A proline sits in the loop at the C-terminal end of this target, between a serine and an arginine, its ring stiffening the backbone and offering a small nonpolar surface. The target was an HTH crp-type domain-containing protein from Eubacteriales, possibly just one domain of it, and the binder was a 120-residue nanobody. All structures were computer models, and every binding outcome was a prediction drawn from them, not a measurement.

The target sequence: MLTHKIEHMAQKNTRDKLLSYLSMEAEKSGSAEFRIPFNRQQLADYLSVDRSAMSRELSHMKEEGILEYQRNRFRLISPRISS

The starting nanobody: DVQLVESGGGLVQAGGSLGLSCAASGTNSIVSLMGWYRQAPGKQREMVATSLLRPMTDYADSAKGRFTISRDNAKNTVYLQMNSLKPEDTAVYYCNYVDNVWGYGRRDYWGQGTQVTVSS

Structure prediction before any mutation:
């Protein structure tokens, strides 16, 4: 029970770090679609996160419709806003 | 918790301009959605403009080309520049802040509203 809670909190921190970084890159590029100067290991090192955890979180965010990616290219997707 | 302070409403002649601002305090979200909604008497509240990130903005058809949303993330403040105002833009304008829009604990916050009146 406790182990699952710890894993959940770690994933939340990884998502926050990813979103903070990717949002900054989108702002700098002036586009919701952009490239980053890192491969996955470099990105994980830059954000001080576990690479496997980061890859899982990216997959979750893609599945949830938050973003899409291919290699170092990312596209952030606006959340649906009712009416 | 999160508190929203709206300003900039008032009375303006048709064809005029008005700028609204809304400062959010008590926030700790990494990514948040901010926006402006309006409600005219006898009508439902409707979206006017939203901003998640600078390149990720959305506008109601009635606002496109006339209104511009912008935000200052350092101040957690969102702005709405309204140009070429028409009497039909008369409404109470509400600031909206959505915390944790992609994360756990998503919460919506609303300002008290500011009246915009456009006379002919």
């Amino acid at each position: 029970m406790l182990t699952h809670k710890i894993e959940h909190m770690a994933q939340k921190n990884t998502r926050d770090k990813l979103l903070s970084y990717l949002s900054m890159e989108a702002e700098k590029s002036g586009s919701a679609e952009f490239r980053i100067p890192f491969n996955r290991q470099q990105l994980a090192d830059y954000l001080s996160v576990d690479r496997s955890a980061m890859s899982r979180e990216l997959s979750h965010m893609k599945e949830e419709g938050i973003l899409e990616y291919q290699r170092n290219r990312f596209r952030l997707i606006s959340p649906r806003i009712s009416s | 918790d999160v508190q929203l302070v709206e300003s900039g409403g008032g009375l303006v002649q048709a064809g005029g301009s008005l700028g609204l601002s809304c400062a959010a305090s008590g926030t700790n979200s990494i990514v948040s959605l901010m926006g402006w909604y309006r409600q005219a008497p006898g009508k439902q509240r409707e979206m006017v403009a939203t901003s998640l990130l600078r390149p990720m903005t959305d506008y109601a058809d009635s606002a496109k080309g006339r209104f511009t949303i912008s935000r200052d993330n350092a101040k957690n403040t969102v702005y709405l520049q309204m140009n070429s105002l028409k009497p039909e833009d008369t409404a109470v304008y509400y600031c909206n802040y959505v915390d944790n829009v992609w994360g756990y604990g998503r919460r919506d916050y609303w300002g008290q509203g500011t009246q915009v009146t456009v006379s002919s």

Residues are numbered sequentially along each chain, without an antibody numbering scheme. The starting nanobody, which could not be placed on the target with confidence, served as the first working design.

The first mutant, L52S+L53Y, replaced neighboring CDR2 leucines, neither of which had a reliable contact. It was predicted to bind more weakly than the working design. It also lacked a trustworthy pose, so the loss could not be traced to an interaction or to either substitution.

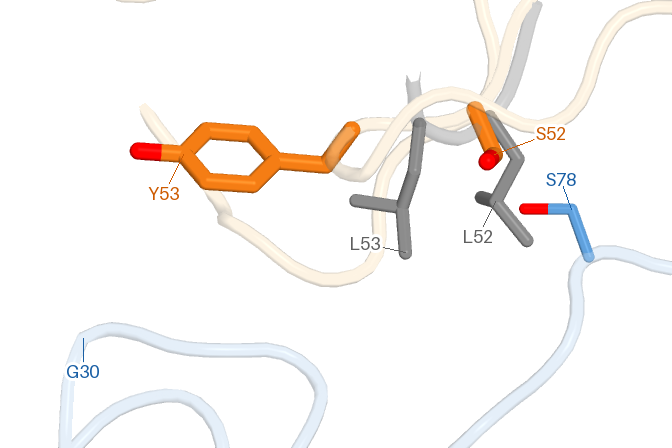
L52S+L53Y near target G30 and S78, with the old binder laid onto the new pose, old side chains in gray, new ones in orange and target residues in blue. Dashes in these pictures mark polar contacts in a single prediction; some don't hold up in repeat predictions, and the text doesn't count them.

L53Y+Y104L paired the same CDR2 tyrosine with a leucine in CDR3, again at positions with no known partners. The model showed a loss in affinity, and the placement stayed uncertain. L53Y was common to both mutants, which made it a suspect, but it was never tested alone.

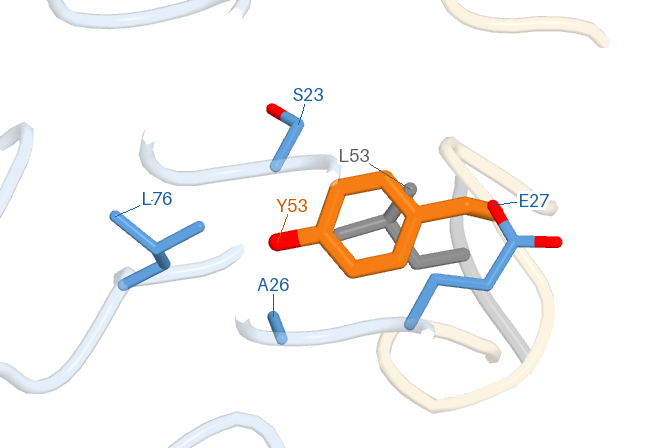
L53Y with target S23, A26, E27 and L76.

W102F shrank a CDR3 tryptophan, as yet without defined contacts, to a single aromatic ring. The variant was predicted to bind about as well as the working design. With no dependable pose, this said little about what the position needed, and the tryptophan stayed.

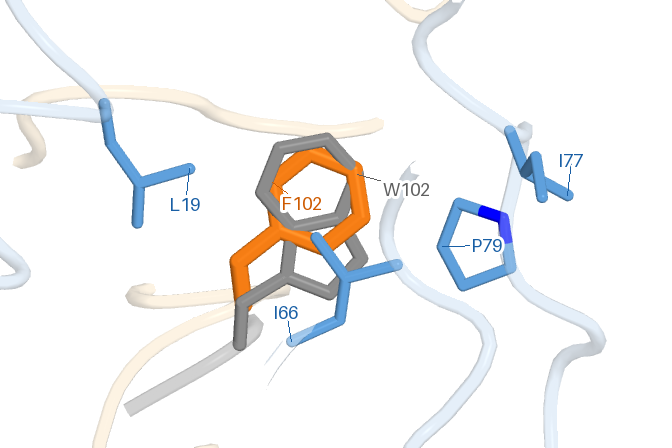
W102F with target L19, I66, I77 and P79.

I30M put a flexible methionine in place of a branched CDR1 isoleucine whose partners were likewise unknown. For predicted binding, the substitution was neutral. The nanobody still had no convincing orientation, and the starting sequence remained the working design.

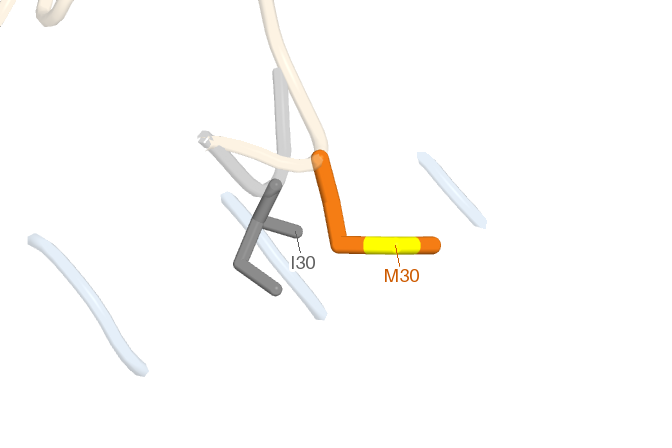
I30M, with the old binder laid onto the new pose and no target residue near enough to draw.

V101P introduced a proline into CDR3, replacing a valine with no established contact. This binder was predicted to bind far more strongly, and it became the working design. The complex now had a credible pose, with binder P101 resting against target P79. Proline restricts its own backbone, so it may have held CDR3 in a shape that suited the site while supplying a compact nonpolar surface to meet the target's ring.

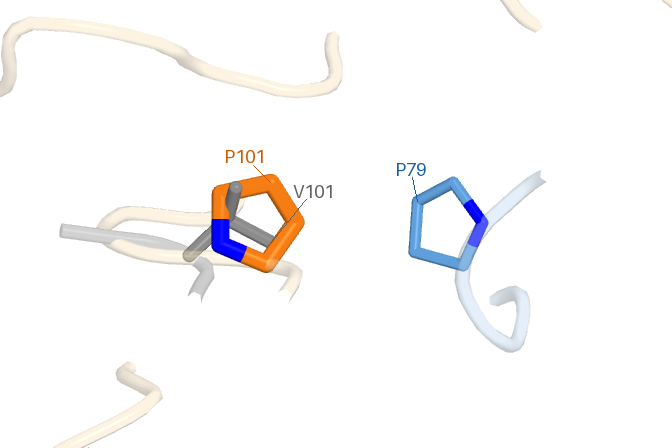
V101P with target P79.

T50S removed a methyl group from a CDR2 threonine that only grazed target I81. Computed affinity was on a par with the working design. Serine brushed I81 just as lightly, suggesting that the methyl contributed little, and the substitution was not kept.

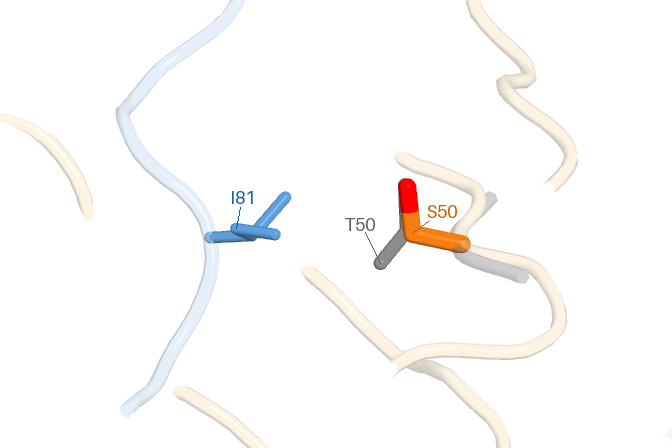
T50S with target I81.

I30L+P55Y altered CDR1 and CDR2 together. Binder I30 had lain against target Q11, D16, L19 and S20, on a helical face, and binder P55 against the target's loop residues G30 and S31. The variant was predicted to bind far worse. L30 made only a glancing contact with S20, and Y55 kept G30 but lost S31; new packing between binder Y104 and target K12 evidently did not compensate. Leucine's different branching may have fitted the helix poorly, or losing the proline may have loosened CDR2, but the pair could not separate these explanations.

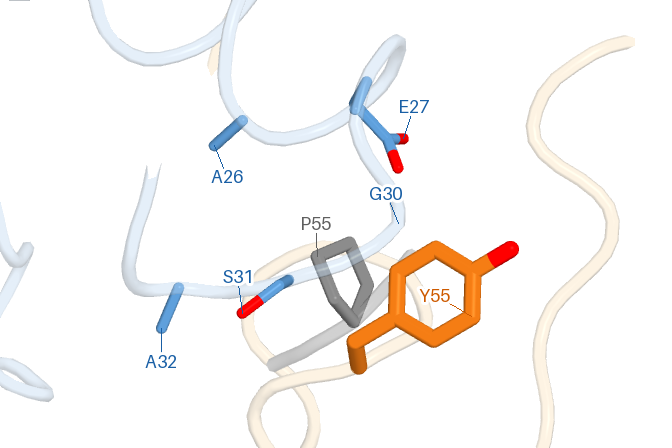
P55Y with target A26, E27, G30, S31 and A32.

L33Y enlarged a CDR1 leucine that packed against target P79. For predicted binding, this was strongly detrimental. The tyrosine lay against target I81 instead. Binder M47 lost its own contact with I81, and binder Y37 lost both its packing on target S82 and its hydrogen bond to that residue's backbone. The larger ring probably did not fit beside P79 and pushed the target's tail away from the nanobody framework.

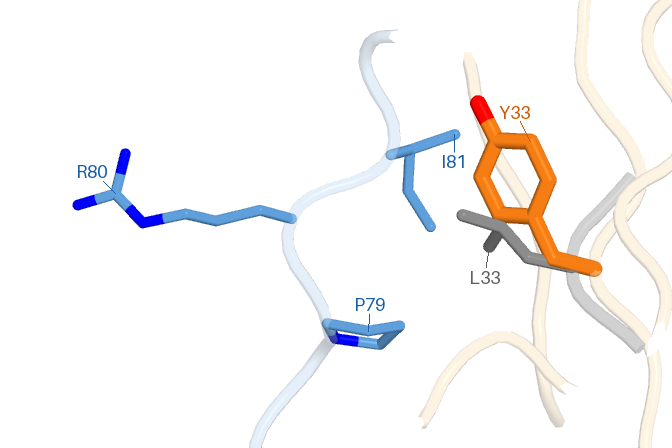
L33Y with target P79, R80 and I81.

L53I changed the branching of a CDR2 leucine that rested on target S23 and E27. This binder was predicted to bind as strongly as the working design. Isoleucine met the same residues, so this patch of helix seemed to accept either shape of medium aliphatic side chain. The leucine was retained.

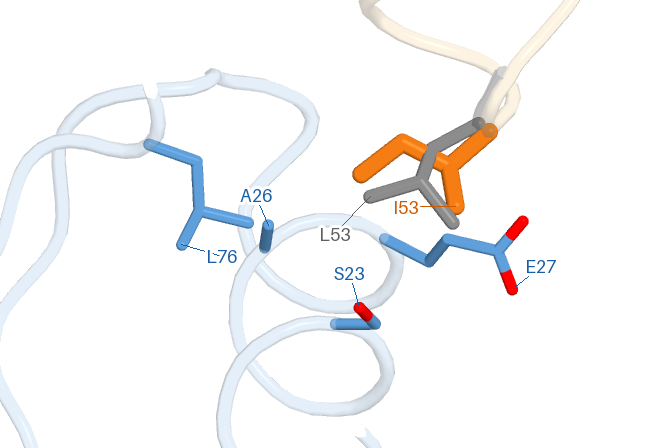
L53I with target S23, A26, E27 and L76.

R54S shortened a CDR2 arginine whose backbone was hydrogen-bonded to target E27. After this substitution, the model showed a loss in affinity. The backbone bond survived and serine even added a hydrogen bond to E27, so the contacts alone did not explain the result. Removing a positive charge next to a glutamate may have cost more than the new bond returned.

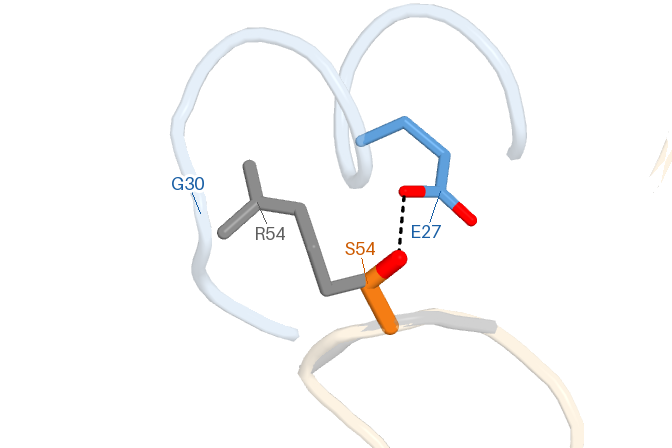
R54S with target E27 and G30.

L52V trimmed another CDR2 leucine, one that packed on target P79. The variant was predicted to bind better and became the working design, now carrying V101P+L52V. Valine kept the P79 contact, and over in CDR3, binder Y104 gained packing against target K12. A shorter side chain with fewer conformations may have let the nanobody settle more comfortably around the proline while keeping that contact nonpolar.

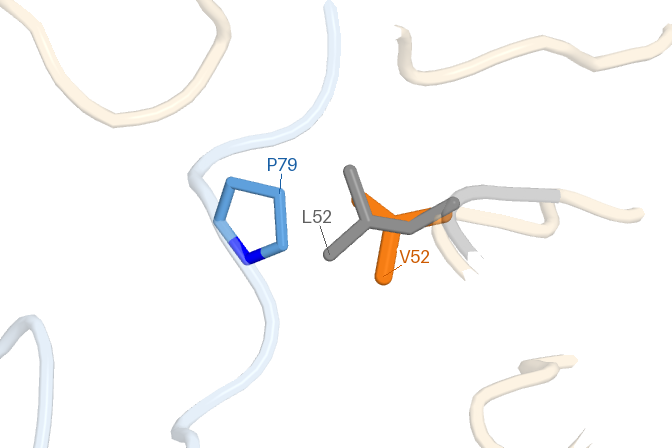
L52V with target P79.

N96S shortened an asparagine at the base of CDR3 that hydrogen-bonded to target S82. The predicted effect on binding was severely detrimental. Serine did not preserve the bond and merely skimmed target I81. Binder Y37 lost its hydrogen bond and packing with S82, binder R45 lost its bond to the backbone of target S83, and binder L33 and Y37 now leaned on I81. Asparagine's reach apparently helped hold the tail in register, and the new nonpolar contacts were a poor replacement for that polar network.

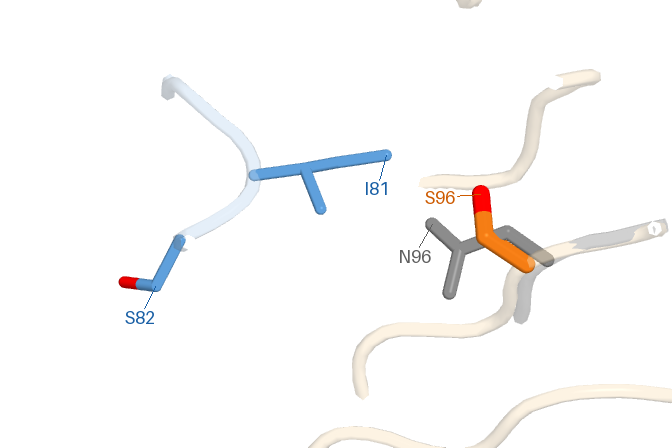
N96S with target I81 and S82.

W102R put a charged side chain in place of the CDR3 tryptophan, which in the working design packed against target L19, I66 and P79 and hydrogen-bonded to the backbone of I77. This binder was predicted to bind far more weakly, and it could no longer be placed reliably. Those side chains formed a hydrophobic patch, where a charge would be costly to bury and a flexible chain would be a poor stand-in for a ring. Repulsion from nearby target R15 may have added to the penalty.

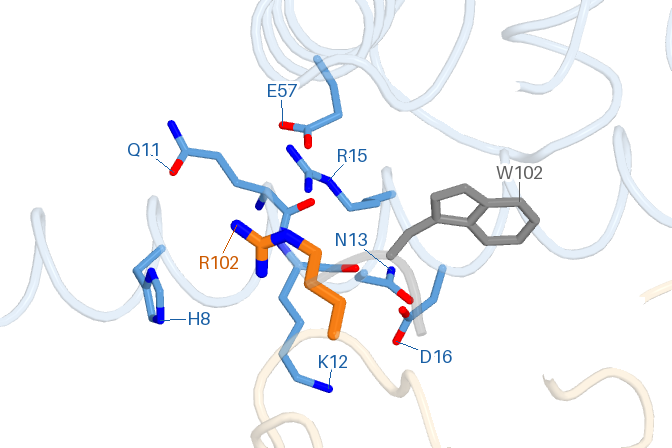
W102R, laid onto the earlier design's pose, with target H8, Q11, K12, N13, R15, D16 and E57.

P101R exchanged the CDR3 proline that sat on target P79 for an arginine. Computed affinity fell sharply, and the pose again became uncertain. Neither valine nor arginine at this position had given a well-defined complex, which supported the idea that proline's backbone constraint mattered, although arginine's size and charge could also have contributed.

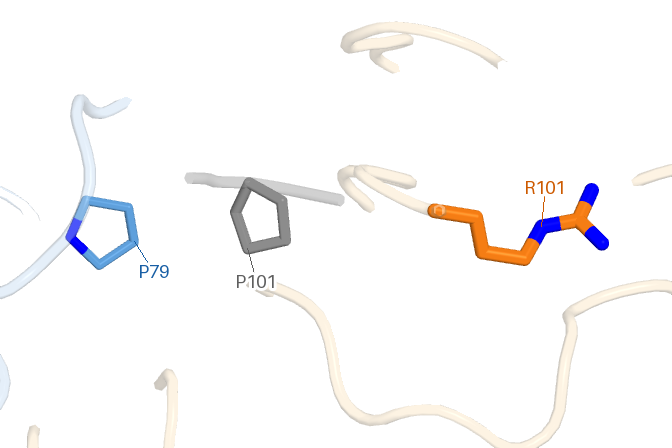
P101R, laid onto the earlier design's pose, with target P79.

D99E+W102Y made two changes in CDR3. Binder D99 had no persistent target contact, while W102 covered target L19, I66 and P79 and bonded to the I77 backbone. The variant was predicted to bind better and was carried forward as the working design. Y102 kept all those interactions, added packing on I77 and made a hydrogen bond from its own backbone to target R15. Framework residue N73 of the binder also gained a hydrogen bond to target E27, whereas E99 still had no lasting partner. Tyrosine plausibly suited the patch by combining a smaller ring with a polar tip, but an indirect effect of E99 could not be excluded.

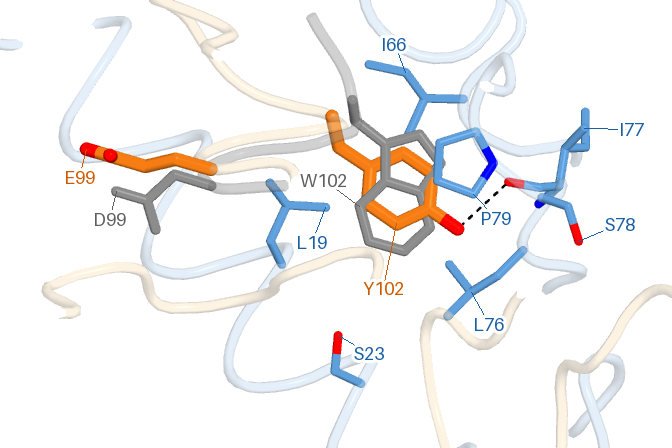
D99E+W102Y with target L19, S23, I66, L76, I77, S78 and P79.

D58N+R106P removed a charge from each of CDR2 and CDR3. Binder D58 had hydrogen-bonded to target S78, and binder R106 to the backbone of target R80, despite lying close to that arginine's like charge. For predicted binding, the pair was highly detrimental. N58 was left only faintly touching S78, and P106 had no stable contact. Binder L33 also came off target P79, and binder Y37 lost its hold on S82. Asparagine is a weaker acceptor than aspartate and proline has no hydrogen-bond donor, so either could have loosened the tail, outweighing any relief of charge repulsion.

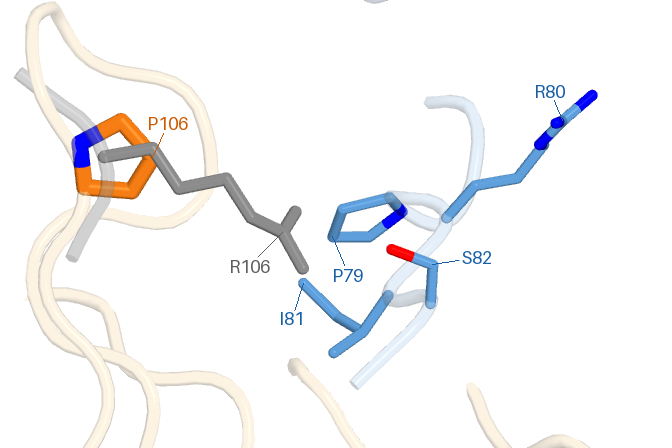
R106P with target P79, R80, I81 and S82.

The best design overall therefore carried L52V+D99E+P101 in a form written against the start as L52V+D99E+V101P+W102Y. It had a confidently modeled interface and was predicted to bind far better than the starting nanobody.

Its sequence: DVQLVESGGGLVQAGGSLGLSCAASGTNSIVSLMGWYRQAPGKQREMVATSVLRPMTDYADSAKGRFTISRDNAKNTVYLQMNSLKPEDTAVYYCNYVENPYGYGRRDYWGQGTQVTVSS

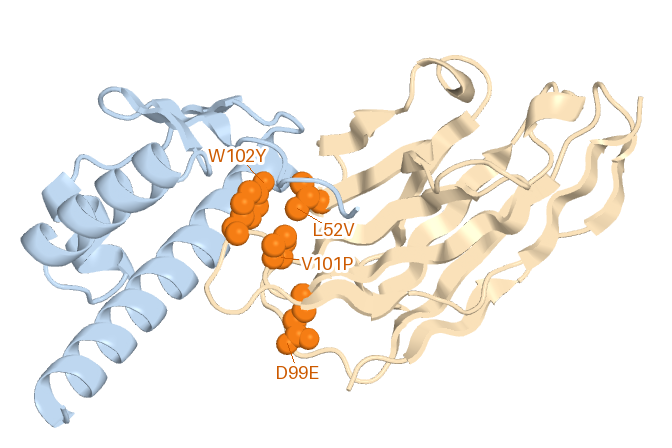
The final complex, with the target in pale blue, the binder in pale orange and side chains that differ from the start as orange spheres.

The predictions favored a binder that surrounded target P79 with compact nonpolar side chains: leucine at 33, valine at 52 and, most clearly, proline at 101. They favored an aromatic ring at binder 102 over target L19, I66 and I77, with a donor for the I77 backbone; tyrosine, in company with E99, did best. Along the target's tail, they favored polar groups of the right reach, especially binder N96 for S82, supported by Y37, R45, D108 and W110, with D58 meeting S78 and R106 the R80 backbone. Near target E27, they favored leucine or isoleucine at binder 53 and arginine at 54, which formed a salt bridge in the final model.

The changes to avoid, by these predictions, were a bulky ring at binder 33, arginine at 101 or 102, and serine at 54 or 96. The pairs I30L+P55Y and D58N+R106P were also strongly disfavored, as to a lesser degree were both pairs containing L53Y, though no member of these was judged alone.